Fitting an antibody to the MlrC C-terminal domain

How do you grip a surface made largely of loops, where greasy side chains alternate with exposed backbone? Covering the grease releases ordered water, but any polar group buried along with it needs a new partner. That is our problem with the microcystin LR degradation protein MlrC C-terminal domain-containing protein.

The target sequence, possibly a single domain, is: MQIGHIQGATRILGKSQGYIGLPLRDVVINCTVGGEGTPAMETAWFPTPKEIEAINAGAPIILRVLGTAHPPVMVETGEVPR

Our starting antibody Fv is: VH: EVKLEESGGGLVQPGGSMKLSCAASGFTFSDYYINWVRQSPEKGLEWVAEIENSLKNYAIYYAESVKERFTILRDDSKSSVYLQMNSLRAEDTGIYYCSRQSGNFPFLPGGGFDVWGAGTTVTVSS VL: DIQMTQSPTSLSASVGETVTITCRTSENVHGSVTWYQQKQGKSPQVLVYNADFLMDGVPSRFSGSGSGTQYSLKINSLQPEDFGTYYCQHLYGEPYTFGGGTKLEIK

Backbone model:
Amino acid sequence: MQIGHIQGATRILGKSQGYIGLPLRDVVINCTVGGEGTPAMETAWFPTPKEIEAINAGAPIILRVLGTAHPPVMVETGEVPR
Amino acid sequence: EVKLEESGGGLVQPGGSMKLSCAASGFTFSDYYINWVRQSPEKGLEWVAEIENSLKNYAIYYAESVKERFTILRDDSKSSVYLQMNSLRAEDTGIYYCSRQSGNFPFLPGGGFDVWGAGTTVTVSS
Amino acid sequence: DIQMTQSPTSLSASVGETVTITCRTSENVHGSVTWYQQKQGKSPQVLVYNADFLMDGVPSRFSGSGSGTQYSLKINSLQPEDFGTYYCQHLYGEPYTFGGGTKLEIK
């Protein structure tokens, strides 16, 4: 998976700490888990051509969260580029 | 100082073999993906091979032009990567660089090849 | 394989001018483009990564832009030390193909 330029990015995480940077979009959502006005962060990821082949063959998307506390998360497809 | 240094280049006949070495210093070598890139006047910069880190089970990728003839290897205990080149052809002639792929470690590779060695020259000629 | 078509192949400009080098990709690379400078007798050095992120220590007169299949490197107010060869590369997946290069000569 390659990190993409999420449309409407609000900040770049980690660049001030010497990392190359993670473009992300801060949003506010209403959901049953966090309630009305729940803050969230969104990042956009693009599978490479070989990863697309693997996904078509039934490979899962692996989300790896460091640590022992897994936050509530959602994984979904974005809009198809024109 | 973050540094990569290639060695092992020279003159070789077509069909011959050669092993290149790349020694790293000044960074946590085992965290990074390492690539070989070659340069010639005819083809410019050409990516050759990649070896990933232990999180990716040291996955290896080759350019189609070198697949089954070249073998990339890494030794994290020596902070080194190697390129074994067999069945060499005139088109393999060039300057061979090792490079470090930058990334948001421990999370993500990406962001380009941010450290390059000075290169080692391979000449395949009869 | 994703082809990288870089233009122009060569460029001559005066100190203080602004130049733009372009790179077109055969497929959408989603901003995974890196720009390199190579001075004669040296290895390439990163200027810009992820299309528009300036590498630390690179002068702010360099900037990158683009999306999809079209990307550009802009050099404002050219300096004598900016001559050399410039390359684009995609990192959207193996193979990581390079553009053919742009030789920048200062008048």
């Amino acid at each position: 998976m390659q990190i993409g330029h999420i449309q409407g990015a609000t900040r770049i995480l980690g660049k001030s700490q010497g990392y190359i940077g993670l473009p992300l979009r801060d949003v506010v959502i209403n959901c049953t888990v966090g309630g009305e006005g729940t803050p969230a962060m969104e990042t956009a990821w693009f599978p490479t051509p070989k990863e697309i082949e693997a996904i078509n063959a039934g490979a899962p998307i692996i989300l790896r969260v460091l640590g022992t506390a897994h936050p509530p998360v959602m994984v979904e497809t974005g809009e198809v580029p024109r | 100082e973050v540094k990569l240094e290639e060695s092992g280049g020279g003159l070789v006949q077509p069909g011959g073999s050669m092993k290149l070495s790349c020694a790293a210093s000044g960074f946590t070598f085992s965290d990074y993906y390492i690539n070989w890139v070659r340069q010639s006047p005819e083809k410019g910069l050409e990516w050759v091979a990649e070896i990933e880190n232990s999180l990716k089970n040291y996955a290896i990728y080759y350019a189609e032009s070198v697949k089954e003839r070249f073998t990339i290897l890494r030794d994290d205990s020596k902070s080194s990567v190697y390129l074994q080149m067999n069945s060499l052809r005139a088109e393999d002639t060039g300057i061979y660089y090792c490079s470090r792929q930058s990334g948001n470690f421990p999370f993500l590779p990406g962001g380009g090849f941010d450290v390059w060695g000075a290169g080692t020259t391979v000449t395949v000629s009869s | 394989d994703i082809q990288m078509t870089q233009s122009p192949t060569s460029l001559s400009a005066s100190v203080g001018e602004t130049v733009t080098i372009t790179c077109r990709t055969s497929e959408n690379v989603h901003g995974s483009v890196t720009w390199y400078q190579q001075k004669q007798g040296k290895s390439p050095q990163v200027l810009v990564y992820n299309a528009d992120f300036l590498m630390d220590g690179v002068p702010s007169r360099f900037s990158g832009s683009g999306s999809g299949t079209q990307y550009s490197l802009k050099i404002n107010s050219l300096q004598p030390e900016d001559f050399g060869t410039y390359y684009c590369q995609h990192l959207y997946g193996e193979p990581y193909t390079f553009g053919g290069g742009t030789k920048l000569e200062i008048k």

Every structure and change in binding here comes from computation, not experiment. Antibody residues carry HC or LC, for heavy or light chain, and are numbered sequentially along each chain. Residues without a chain label belong to the target.

At the outset, HC CDR3 reaches Ile20, Trp45 and Leu66, LC CDR2 lies against His5 and Pro23, and LC CDR3 covers Phe46 through Pro49. Each round mutates the working design, our best so far.

1. After HC G103T and LC Y92N, the antibody is predicted to hold the target about as tightly as the starting design does. LC Tyr92 covers Phe46 through Pro49 and hydrogen-bonds to the Pro47 backbone, whereas the shorter asparagine only grazes that stretch. Meanwhile HC Thr103 gains a backbone hydrogen bond with Ile20, and HC Asn104 pairs its backbone with Gly21 and Leu22. Gains may offset losses, and we keep neither mutation.

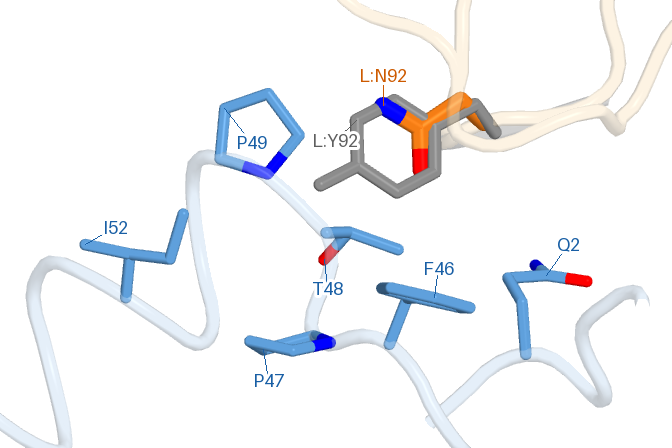
LC Y92N beside Phe46 through Pro49, with the old side chain gray, the new one orange and target residues blue. Only one of the repeated predictions is pictured each time, with dashes for its possible hydrogen bonds; the discussion ignores those that don't recur across predictions.

2. HC L108F with LC Y49T is expected to make little difference to binding. The ring of HC Phe108 keeps the leucine's contact with Trp45 and adds Ile3. LC Thr49 still touches Ile20 but loses the tyrosine's hydrogen bond to its backbone. Elsewhere, LC Glu94 gains a salt bridge with Lys50, while LC Phe53 leaves Ile12 and Pro23. This looks like an even trade, and the starting design stays.

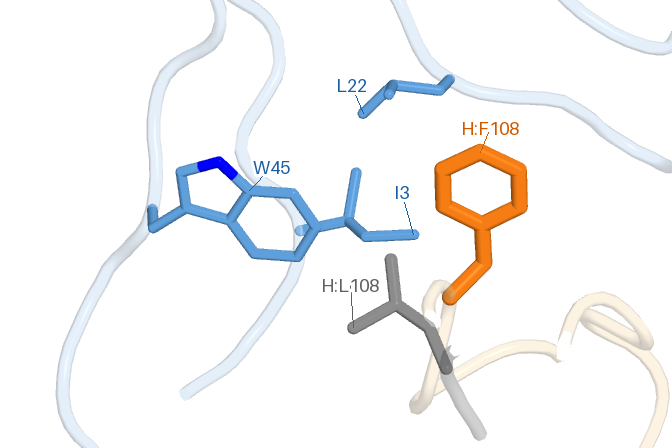
HC L108F with Ile3, Leu22 and Trp45.

3. The HC G103Y, LC H30F variant shows better predicted binding. Where glycine hardly reaches Ile20, HC Tyr103 forms a backbone hydrogen bond with it and rests against Tyr19. LC Phe30 meets Phe46, as histidine did. HC Asn104 gains a backbone pairing with Gly21, though its contact with Ile20 goes, as does the hydrogen bond from LC Tyr49. The added aromatic packing is a plausible but unisolated cause, and both mutations enter the working design.

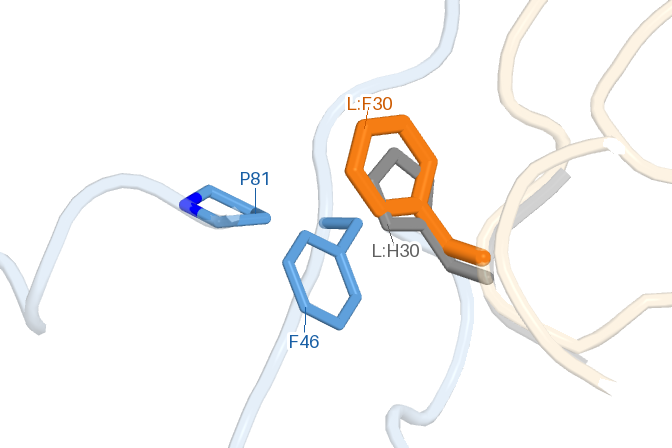
LC H30F with Phe46 and Pro81.

4. After HC F105Y and LC Y92Q, the antibody is expected to hold on far more loosely than the working design. HC Phe105 sits among Leu13, Gly14 and Leu22, where an added hydroxyl might lack a partner. Glutamine at LC 92 gives up the ring that lies along Pro47 through Pro49. The variant has no reliable modelled pose, so these remain guesses, and we drop both.

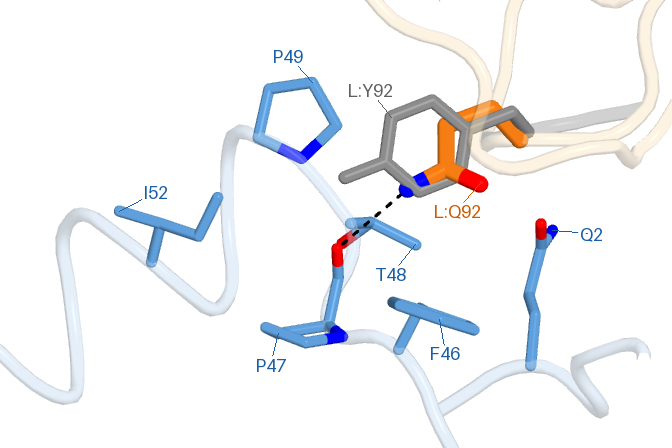
LC Y92Q with Gln2 and Phe46 through Pro49.

5. HC F107E with LC F30I is predicted to impair binding severely. HC Phe107 leans on Leu66, and a carboxylate would be costly to strip of water against such a neighbor. Isoleucine at LC 30 removes the ring next to Phe46. With no trustworthy complex to inspect, we cannot divide the blame, and the working design stands.

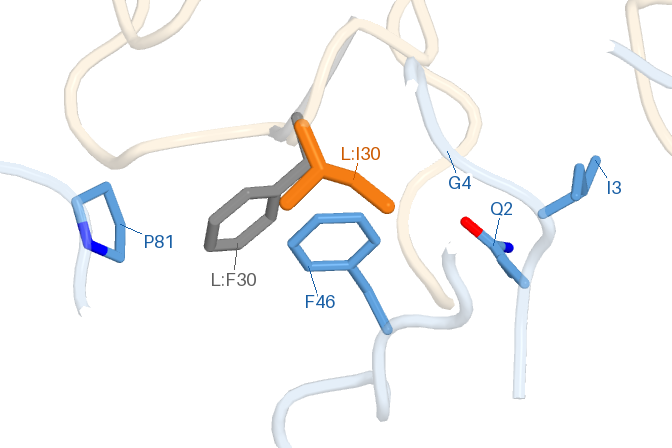
LC F30I with Ile3, Phe46 and Pro81.

6. The HC N104Q, LC F53N variant shows far poorer predicted binding. HC Asn104 touches Ile3 and pairs with the Gly21 backbone, an arrangement that a longer side chain might disturb. LC Phe53 spans His5, Ile12, Ile20, Gly21 and Pro23, a surface that a small amide could hardly cover. No convincing pose emerges, and neither mutation stays.

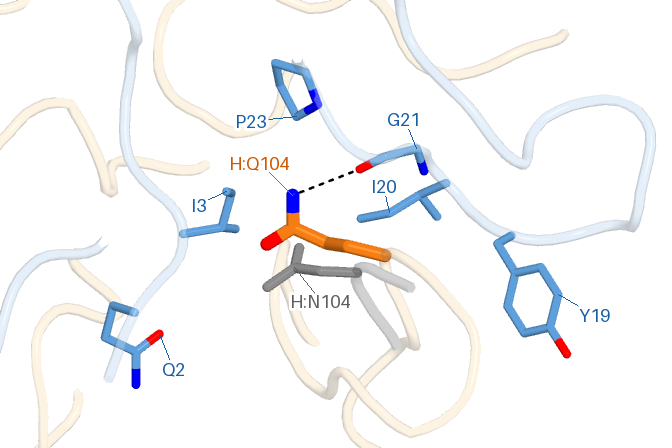
HC N104Q with Ile3, Tyr19, Ile20 and Gly21.

7. After LC F30I and LC Y49R, the antibody is predicted to hold on more loosely. The new residues still meet Phe46 and Ile20, respectively, and some packing appears nearby. But HC CDR3 loses its Ile20 backbone bond and its contacts from HC Asn104 to Ile3 and HC Phe107 to Leu66, so the loop may have shifted. We discard the pair. Since LC Ile30 permits a pose here, HC Glu107 becomes the stronger suspect in round 5.

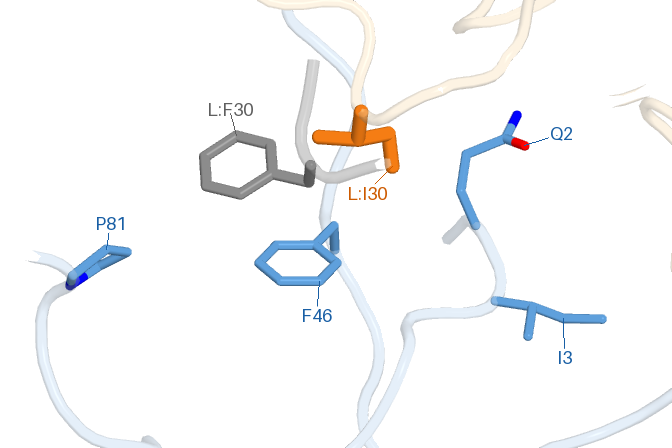
LC F30I with Gln2, Ile3 and Phe46.

8. LC Y49L with LC D52S is expected to impair binding greatly. In the working design, LC Tyr49 rests on Ile20 and LC Asp52 hydrogen-bonds to His5. Both replacements are smaller, but the variant cannot be placed with confidence, and the old contacts do not tell us which matters. We keep neither.

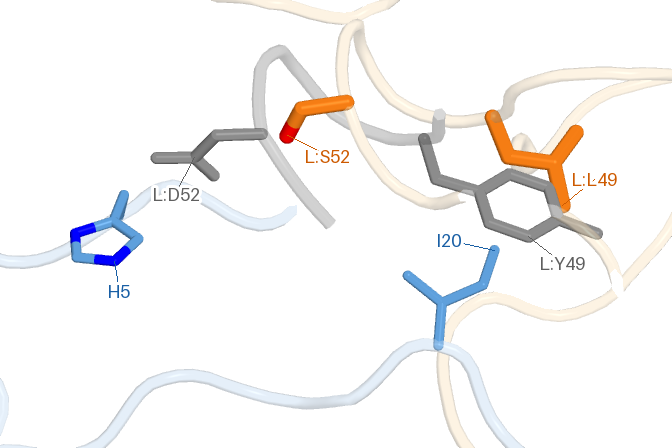
LC Y49L and LC D52S with His5 and Ile20.

9. The LC F30W, LC N50F variant shows much poorer predicted binding. LC Phe30 adjoins Phe46, and LC Asn50 makes a backbone hydrogen bond to His5. Each mutation brings in a bulky ring system, so crowding is possible, although there is no dependable pose to confirm it. The working design is unchanged.

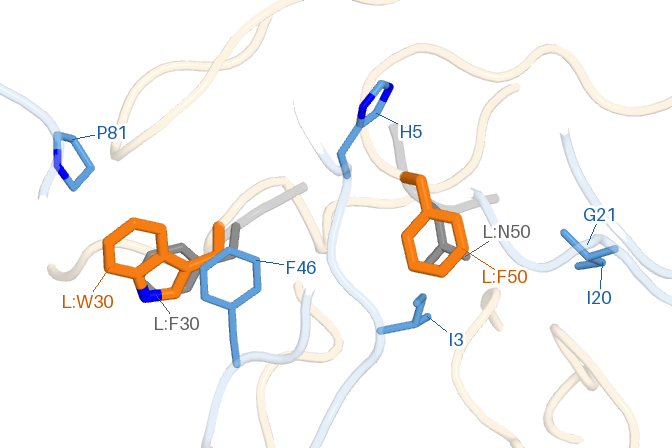
LC N50F and LC F30W with His5, Ile20 and Phe46.

10. After LC F30H and LC D52S, the antibody is predicted to hold on more tightly. The restored LC His30 keeps the Phe46 contact, while LC Ser52 gives up the aspartate's hydrogen bond and only brushes His5. These contacts do not explain the gain, though shedding a charge could make the interface cheaper to dry out. We carry both forward. With the serine tolerated here, suspicion in round 8 shifts toward LC Leu49.

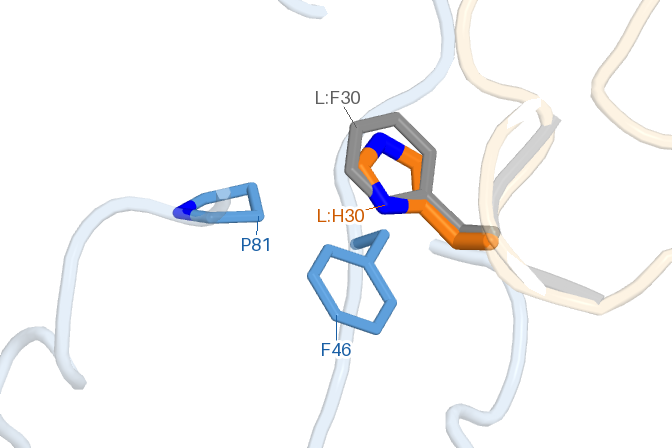
LC F30H with Phe46 and Pro81.

11. HC S102D with LC N50L is predicted to improve binding. HC Asp102 settles against Ile20, which serine scarcely reached. LC Leu50 keeps the backbone hydrogen bond to His5 and adds packing on His5 and Pro23, and HC Phe107 now reaches Arg64. Leucine may supply nonpolar surface without the rigid bulk of the phenylalanine in round 9. The credit cannot be separated, and both mutations join the working design.

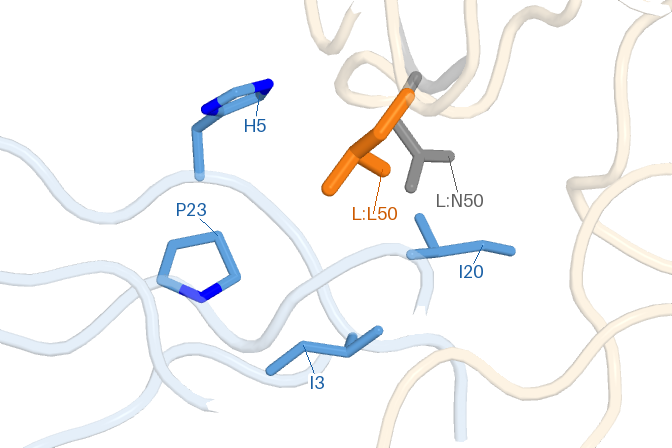
LC N50L with Ile3, His5, Ile20 and Pro23.

12. The HC G111F, LC Y92E variant shows far poorer predicted binding. HC Gly111 lies just within reach of Ile20, perhaps with no room for a ring. Glutamate puts a charge where LC Tyr92 covers Gln2 and Phe46 through Pro49. Either could be costly, no credible pose results, and we leave both behind.

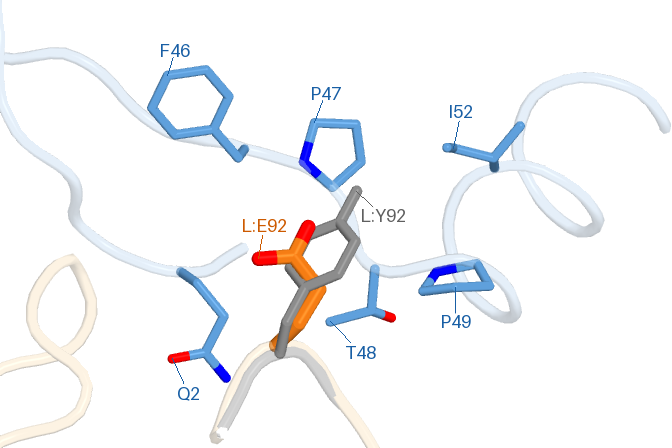
LC Y92E, laid onto the earlier design's pose, with Gln2 and Phe46 through Pro49.

13. After LC S52D and LC F53D, the antibody is expected to hold on more loosely. LC Asp52 recovers its hydrogen bond to His5, but LC Asp53 merely skims His5, Ile12 and Lys15, abandoning the phenylalanine's broad footprint. As in round 6, a small polar group seems a poor substitute for this ring. Neither mutation is kept.

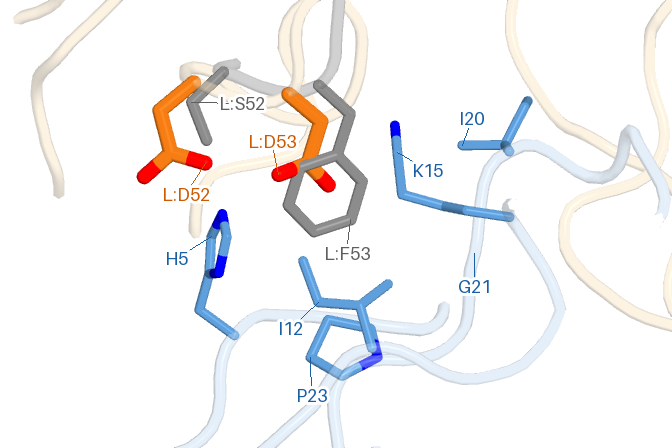
LC F53D and LC S52D with His5, Ile12, Lys15 and Pro23.

14. HC D102S with LC Y49F is predicted to leave binding about the same. Both residues still contact Ile20, suggesting that neither the carboxylate nor the hydroxyl is essential. LC Leu50 trades His5 packing for Ile3 and Ile20, while HC Phe107 loses Arg64 and HC Leu108 loses Ile3. The level result hints that LC Leu50 mattered more than HC Asp102 in round 11. The working design stays.

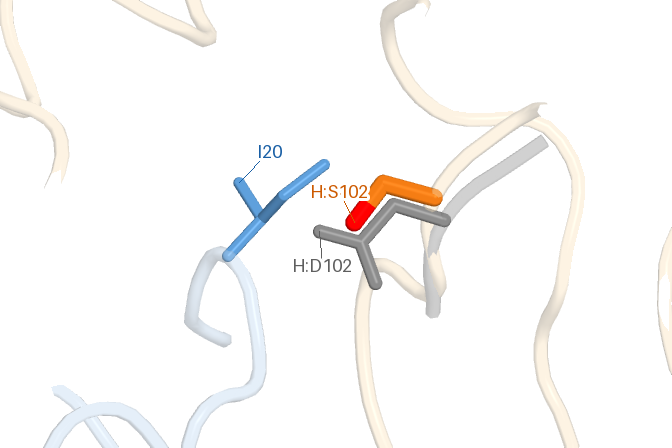
HC D102S with Ile20.

15. The HC Y103L, LC Y92L variant shows far poorer predicted binding. HC Leu103 preserves the Tyr19 contact and the Ile20 backbone bond, but LC Leu92 loses Phe46 and Pro47, hydrogen bond included. LC Leu50 also lets go of His5, and HC Phe107 of Arg64. New polar contacts from LC Tyr49 to Ile20 and LC Glu94 to Lys50 apparently cannot compensate, and we drop both mutations.

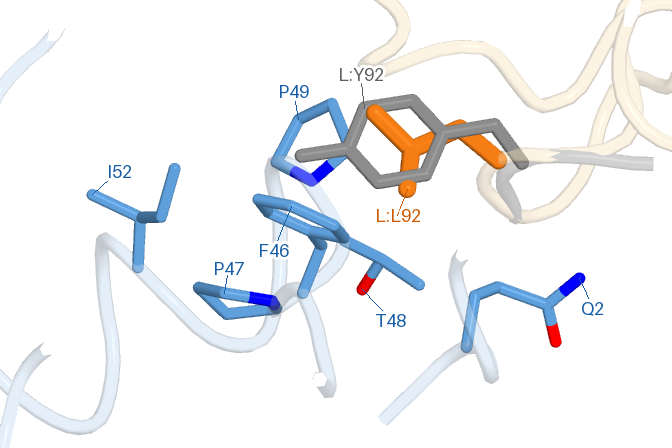
LC Y92L with Gln2 and Phe46 through Pro49.

Our best design is therefore the one from round 11, carrying HC S102D, HC G103Y, LC N50L and LC D52S. It is predicted to bind far better than the start, with moderate confidence in the modelled interface.

Its sequence is: VH: EVKLEESGGGLVQPGGSMKLSCAASGFTFSDYYINWVRQSPEKGLEWVAEIENSLKNYAIYYAESVKERFTILRDDSKSSVYLQMNSLRAEDTGIYYCSRQDYNFPFLPGGGFDVWGAGTTVTVSS VL: DIQMTQSPTSLSASVGETVTITCRTSENVHGSVTWYQQKQGKSPQVLVYLASFLMDGVPSRFSGSGSGTQYSLKINSLQPEDFGTYYCQHLYGEPYTFGGGTKLEIK

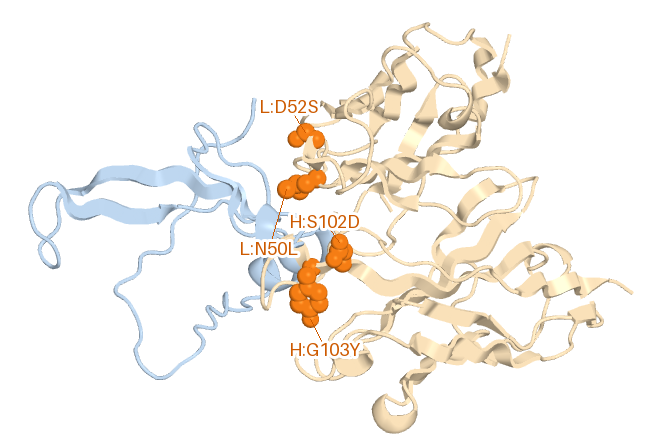
The whole final complex, with the target pale blue, the antibody pale orange and side chains that differ from the start as orange spheres.

So what does this target want? The predictions favor an HC CDR3 that pairs its backbone with Ile20 and Gly21, with tyrosine at HC 103 against Tyr19 and asparagine at HC 104. Hydrophobic side chains should follow: HC Phe105 on Leu13 and Leu22, HC Phe107 on Arg64 and Leu66, and leucine or phenylalanine at HC 108 on Trp45.

On the light chain, they favor LC His30 beside Phe46, tyrosine or phenylalanine at LC 49 over Ile20, and LC Leu50 and LC Phe53 across His5 and Pro23, with serine sufficient at LC 52. LC Tyr92 offers both a ring and a hydrogen bond along Phe46 through Pro49. Only its asparagine variant holds level, possibly helped by the accompanying mutation.

Because every mutation came with a partner, the warnings are provisional. The predictions argue against small polar residues at LC 53, charges at HC 107, LC 49 or LC 92, and added bulk at HC 111 or at LC 30 and LC 50 together. They favor covering the nonpolar patches closely while giving the exposed backbone its hydrogen bonds.